Redesigning a minibinder for a bacterial heme oxygenase

The surface covered by this binder was a largely helical patch on a biliverdin-producing heme oxygenase from Bacteroidota. Two stretches of the target, far apart in sequence, brought together a mix of charged, polar and hydrophobic side chains. The 92-residue binder met them with its first and fourth helices.

Target sequence: MLSEELKSKTATNHQQLEKKMIYSIRMMRDANDYASLLQLFYSYFGGLEHLIKLHINTDILPDYAKRRKADQLASDLLALSAPVPSLAEAEYLPEITNDAQALGATYVIEGSTLGGQIIKKILGKQLGIDDDRVISFFNGYGENTNSMWDNFKNAIDKNSDIETYETVIAAANETFQKLSEWFDIHYEFIK

Starting binder: MSEKEKKKLEEKIRELIDFLLALVFYWEEKYEIDFEEVLKVIREAKKADIKDVKEYLEKILEIIEDMEEEDPATIKTIKEAIEEILEVLKKL

Here is the predicted structure of the unmutated complex.
Amino acid sequence: MLSEELKSKTATNHQQLEKKMIYSIRMMRDANDYASLLQLFYSYFGGLEHLIKLHINTDILPDYAKRRKADQLASDLLALSAPVPSLAEAEYLPEITNDAQALGATYVIEGSTLGGQIIKKILGKQLGIDDDRVISFFNGYGENTNSMWDNFKNAIDKNSDIETYETVIAAANETFQKLSEWFDIHYEFIK
Amino acid sequence: MSEKEKKKLEEKIRELIDFLLALVFYWEEKYEIDFEEVLKVIREAKKADIKDVKEYLEKILEIIEDMEEEDPATIKTIKEAIEEILEVLKKL
């Protein structure tokens, strides 16, 4: 099944990204630092989304239009009275030139909704942030987050051709790798 | 080594322990891995005097060694985070 191969074959890049993300979150001290994290995600996921929409195959993922979009990050930033940044340039994003690559990138975005509920808990404890208007991106689909993820996995397992699996997996891995590099550029913890 | 340099290293160690706690908490919740004993020992390390931190970190390494076959990528990354703390401790 494609969803099982994606999980196992992207695990290393996924865990390395999560390590960087959690480190960045632990360094946040206030709402301004939180806004900076949202800006980092908006630039990357917004740019990624622009590429995905050109290639995503709705025969494989019929509910793509209902999936969470980067405009949630823009809404959260506006609620914080923080500027919405420009989108990341193509050189910072994975290659997306076909529907299999778009699907691989979408896997990364949709998988991030599971982690978002945990990030929400951390933000509440660490910064006292509990206003739903500024954490809507991390809230994912709310109580429907697990079912939306299960439906995503079922759709790709049912509708994807096995001959595309390597391309989907490679694109997911590149998406994780490029996001890791995006953290390195914008989070100065290596400095 | 000056007292200023020693204090900076101690602050770095505390920062890395806090990071380790958050990382393991995140992975326990997300992947439904039973890290309860690991989290308990990390919390003890967080409260410990710097000179005692190494023993707690070594205890965590022993616990997660038994878990490696179940979650190789997660355990490898936790080991790397612990080894980073141990490297900073060597400088003291």

All structures and binding outcomes here were predicted by computer, and none was measured in an experiment. Each design was made from, and compared with, the best one so far, called the template. Mutations always refer to the binder.

1. T77N replaced a fourth-helix threonine that lay against the target's Lys19. The design ranked about level with the template, which was kept. Asparagine hydrogen-bonded to target Gln15 and Gln16, but binder Trp27 and Tyr31 lost their bonds to Gln15, so the changes may have cancelled out.

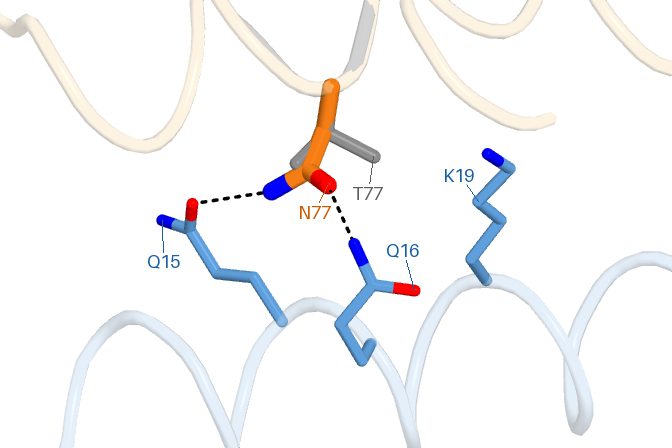
T77N beside target Gln15, Gln16 and Lys19, with the old side chain gray, the new one orange and the target's residues blue. Only one of the repeated predictions is pictured each time, with dashes for its possible hydrogen bonds; a bond that most other predictions lack is treated as absent in the text.

2. T77I exchanged the same threonine, next to target Lys19, for a larger hydrophobic residue. Predicted affinity rose, and this became the template. Isoleucine packed against target Gln15, Gln16 and Lys19. Covering the carbon stems of these polar residues apparently outweighed the hydrogen bonds lost nearby.

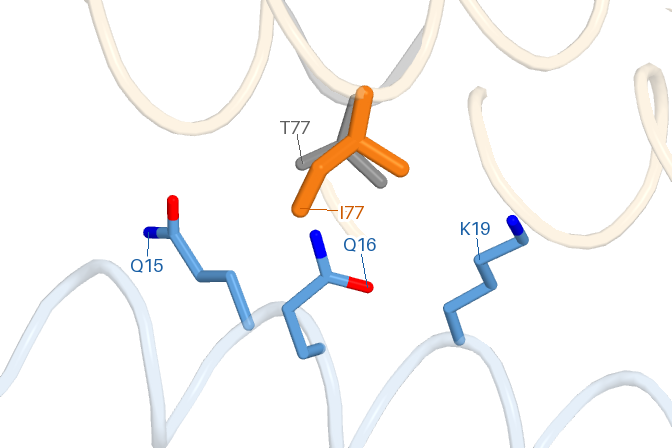
T77I with target Gln15, Gln16 and Lys19.

3. E29V removed a first-helix glutamate that touched target Ile118 and paired with Lys121, while I77T undid the isoleucine. The design was predicted to bind worse. Val29 still reached Ile118 but could not form the salt bridge, and Thr77 traded packing on target Gln16 for a hydrogen bond. Either loss could have mattered.

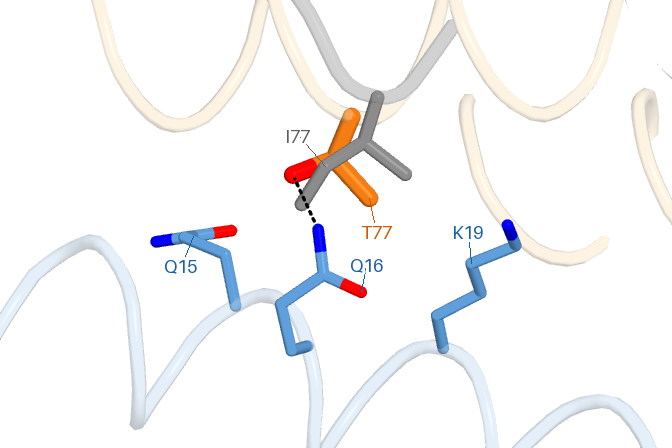
I77T with target Gln15, Gln16 and Lys19.

4. Three mutations came together: A22M at an alanine touching target Arg26, W27F at a tryptophan that contacted target Gln15 and hydrogen-bonded to Glu18, and E32K in a loop without lasting target contact. The modelled interface improved, and all three were carried forward. Met22 reached target Ile22 and Ile122 as well as Arg26, while Phe27 kept only Gln15. Methionine's added hydrophobic contact was a plausible cause, though it was never tested alone.

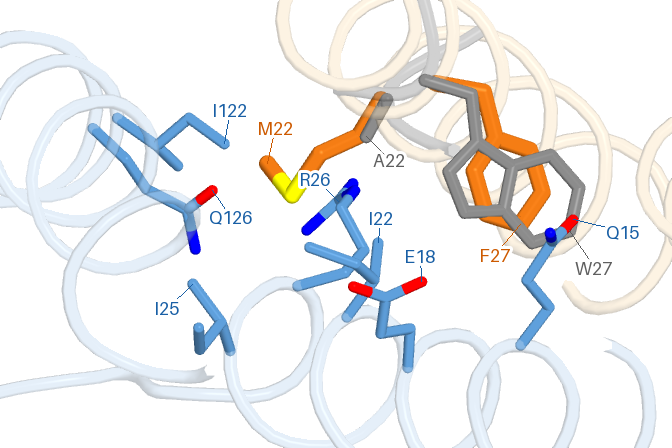
A22M and W27F among target Gln15, Glu18, Ile22, Arg26 and Ile122.

5. F27R, T74S and I77V altered three residues around the target's Gln15: Phe27 leaned on it, Thr74 hydrogen-bonded to it, and Ile77 covered it along with Gln16 and Lys19. This design ranked far lower. Arg27 gained a salt bridge to target Glu18, but Ser74 lost steady contact and Val77 touched only Gln15. The new charge pair seemingly could not make up for the thinner packing.

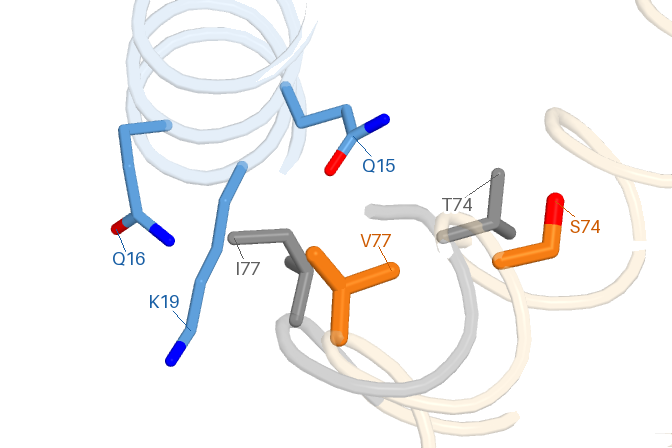
I77V and T74S near target Gln15, Gln16 and Lys19.

6. Y26H changed a first-helix tyrosine that hydrogen-bonded to target Glu18 and nestled among Met21, Ile22, Gly115, Ile118 and Ile119. K76E reversed a charge that only grazed target Thr12. Predicted affinity fell sharply. His26 kept the hydrogen bond and picked up target Leu114, but lost Met21, Gly115 and Ile119; Glu76 made no lasting contact. The smaller, more polar ring probably filled this hydrophobic site poorly, although the charge reversal may have contributed.

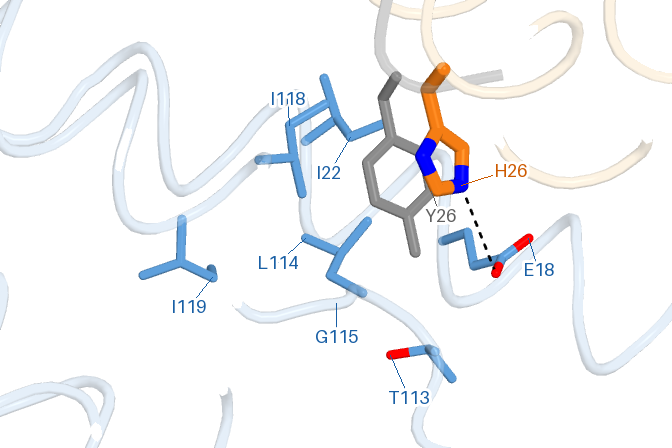
Y26H with target Glu18, Ile22, Leu114, Gly115, Ile118 and Ile119.

7. E29T and E80W removed two glutamates. Glu29 touched target Ile118 and paired with Lys121, while Glu80 hydrogen-bonded to target Gln16 and paired with Lys19. The design was predicted to bind far worse. Its placement on the target was too uncertain to read contacts from, though giving up two salt bridges was one possible cause.

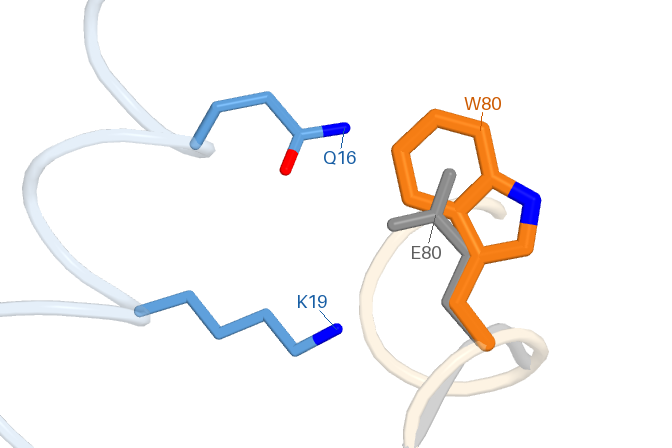
E80W, superimposed on the template's pose, with target Gln16 and Lys19.

8. L23S shortened a first-helix leucine resting on target Lys19 and Ile22. The modelled interface deteriorated badly. Serine only brushed Ile22, suggesting that a small hydroxyl-bearing side chain could not replace leucine's hydrophobic bulk.

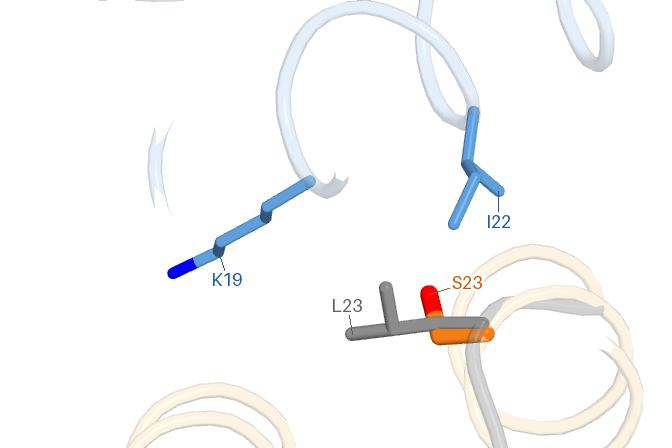
L23S with target Lys19 and Ile22.

9. F19Q and F25W changed two first-helix phenylalanines, one against target Lys19, Ile22 and Tyr23, the other against Ile122. The pair was predicted to improve binding and entered the template. Gln19 hydrogen-bonded to the backbone of target Tyr23 and packed on Tyr23 and Arg26, while Trp25 spanned target Ile118 and Ile122. Either the polar anchor or the broader ring could have supplied the gain.

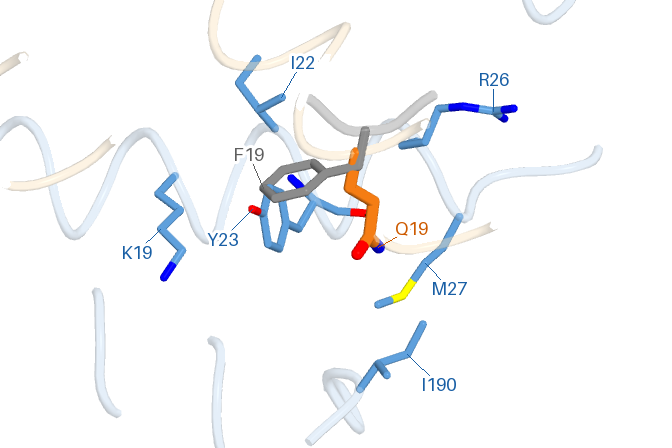
F19Q with target Lys19, Ile22, Tyr23 and Arg26.

10. Y31K, I77N and E80R were combined. Tyr31 had touched target Gln15 and hydrogen-bonded to Glu18, Ile77 had covered Gln15, Gln16 and Lys19, and Glu80 had bonded to Gln16. The design ranked much lower, and no reliable binding arrangement emerged. Lost packing and a new positive charge near target Lys19 were both possible culprits.

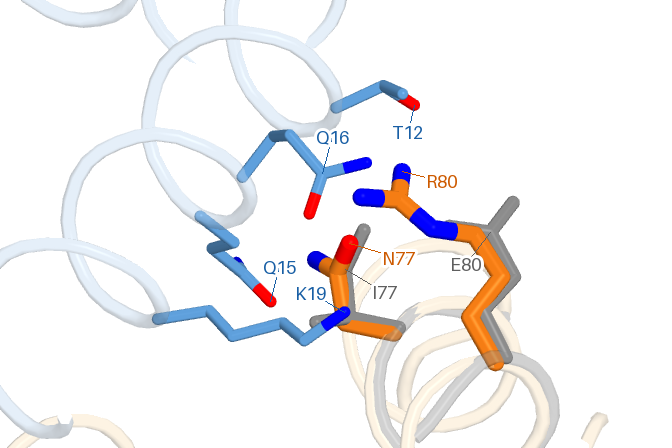
I77N and E80R, overlaid on the template's pose, with target Thr12, Gln15, Gln16 and Lys19.

11. W25Q replaced the tryptophan lying across target Ile118 and Ile122. This single mutation was predicted to impair binding severely. Glutamine held no steady contact, and binder Gln19 lost its backbone hydrogen bond. The two isoleucines appeared to need a broad hydrophobic partner.

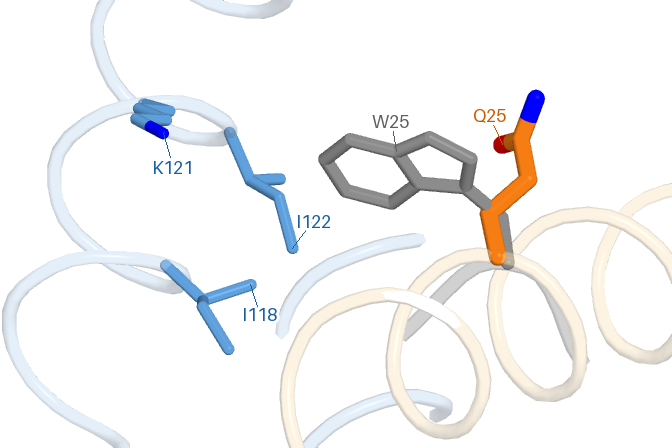
W25Q with target Ile118, Lys121 and Ile122.

12. K91W changed a lysine near the binder's C-terminus that scarcely reached target Lys191. Predicted affinity fell steeply. Tryptophan found no regular partner, and binder Asp18 and Lys76 lost packing on target Arg26 and Thr12, respectively. These small changes did not explain so large a drop.

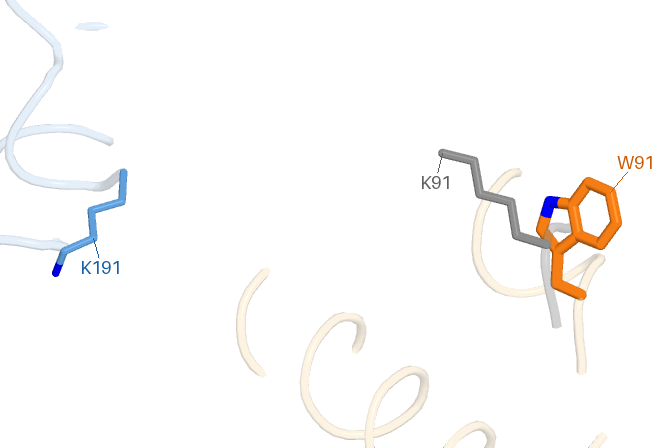
K91W with target Lys191.

13. L23Q altered the leucine against target Lys19, Ile22 and Tyr23, and F27W restored tryptophan where phenylalanine touched target Gln15. The design was predicted to bind much worse. Trp27 regained its hydrogen bond to target Glu18, but Gln23 lost Tyr23, and binder Asp18 lost its salt bridge to target Arg26. As with serine, polarity at position 23 was a likely liability, though it was not isolated here.

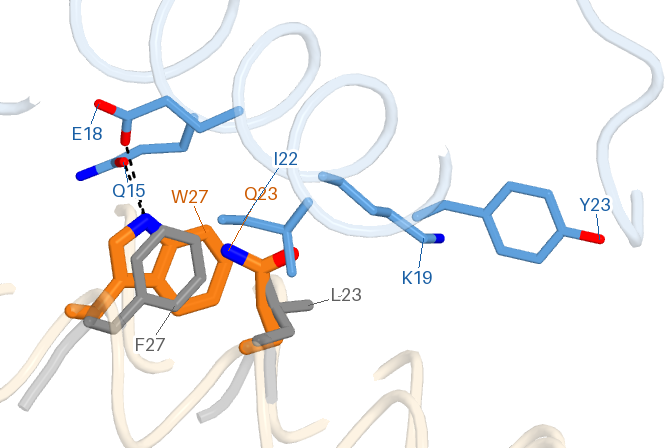
L23Q and F27W with target Gln15, Glu18, Lys19, Ile22 and Tyr23.

14. L23F put an aromatic ring in that leucine's place beside target Lys19, Ile22 and Tyr23, while E84L removed a fourth-helix salt bridge to Lys19. The design ranked far below the template and could not be placed with confidence. The ring may have crowded the site, or the missing charge may have been responsible.

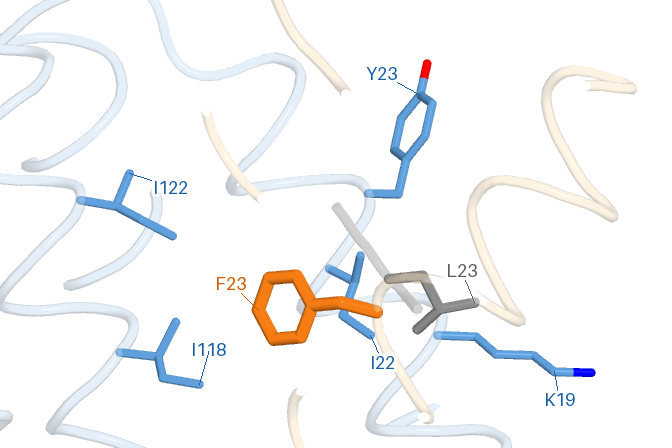
L23F with target Lys19, Ile22, Tyr23, Ile118 and Ile122.

15. E15L replaced a first-helix glutamate touching target Ile190. Predicted affinity was about unchanged, and the template stayed. Leucine contacted target Met27 instead, while binder Glu29 lost its salt bridge to target Lys121. Extra hydrophobicity here seemed to bring no net benefit.

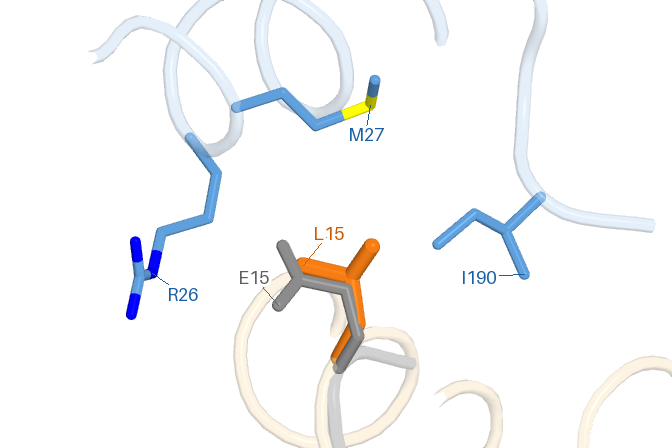
E15L with target Arg26, Met27 and Ile190.

16. E15A trimmed the same glutamate, beside target Ile190, to a methyl group. The design ranked much the same and was not adopted. Alanine hardly reached Ile190, suggesting that this side chain contributed little.

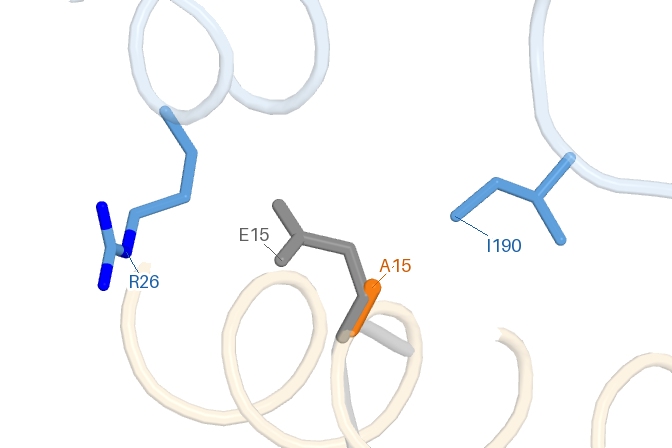
E15A with target Arg26 and Ile190.

17. Y26H returned, this time with E84Y. Tyr26 had bonded to target Glu18 and packed on Ile22 and Ile118, and Glu84 had paired with target Lys19. The modelled interface deteriorated greatly, leaving no trustworthy pose. This fitted a preference for tyrosine at position 26, but the loss of Glu84's charge offered another explanation.

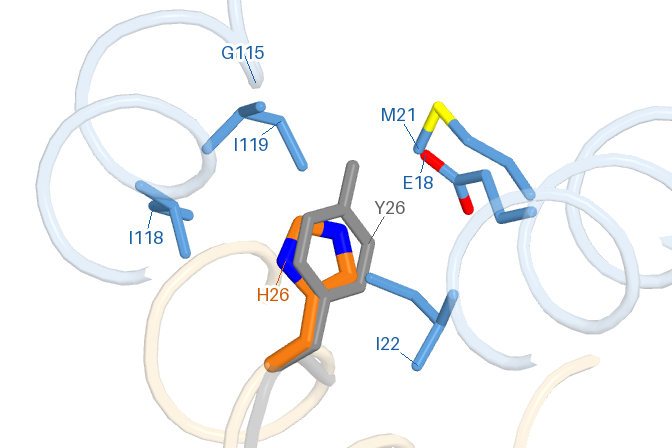
Y26H, laid onto the template's pose, with target Glu18, Met21, Ile22, Gly115, Ile118 and Ile119.

18. D18G removed the aspartate paired with target Arg26, and W25E replaced the tryptophan on target Ile118 and Ile122. Together they were predicted to impair binding heavily. Neither new residue kept a steady contact, and the binder shifted on the target. Glutamate probably suited the isoleucines poorly, as glutamine had, while glycine gave up a salt bridge and may have loosened the helix.

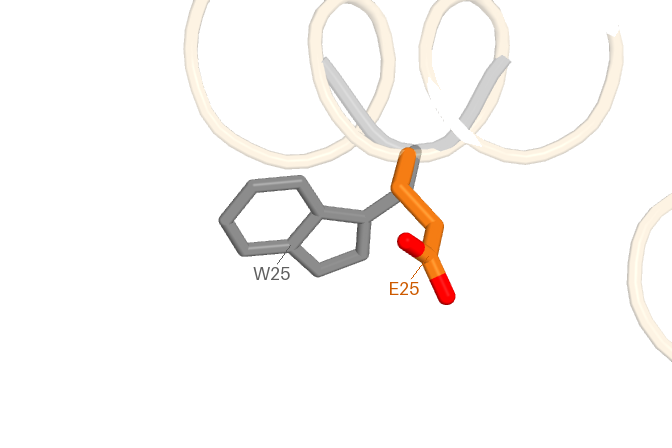
W25E, with the old binder laid onto the new pose and no target residue close enough to draw.

The best design overall was design 9, carrying F19Q, A22M, F25W, W27F, E32K and T77I. It ranked far higher than the starting binder, and its interface was predicted with confidence.

Final binder: MSEKEKKKLEEKIRELIDQLLMLVWYFEEKYKIDFEEVLKVIREAKKADIKDVKEYLEKILEIIEDMEEEDPATIKIIKEAIEEILEVLKKL

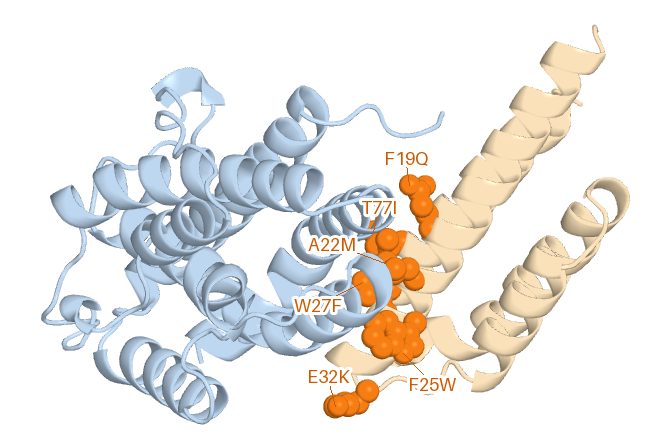
The final complex, with the target pale blue, the binder pale orange and the side chains that differ from the start as orange spheres.

The predictions favored a hydrophobic first-helix face against target Ile22, Ile118 and Ile122. Single mutations gave the clearest support for a large aromatic at binder position 25, leucine at 23 and, on the fourth helix, isoleucine at 77 across target Gln15, Gln16 and Lys19. Met22, Tyr26 and the backbone-bonding Gln19 were supported only by combined changes.

Around that core, the favored design matched the target's charges: binder Asp18 with Arg26, Glu29 with Lys121, Lys30 with Glu18 and Glu84 with Lys19, although none of these binder residues was mutated alone. Binder position 15 tolerated glutamate, leucine or alanine. The predictions argued against polar residues at 23 or 25, histidine at 26, tryptophan at 91, and giving up close packing for an extra hydrogen bond or salt bridge.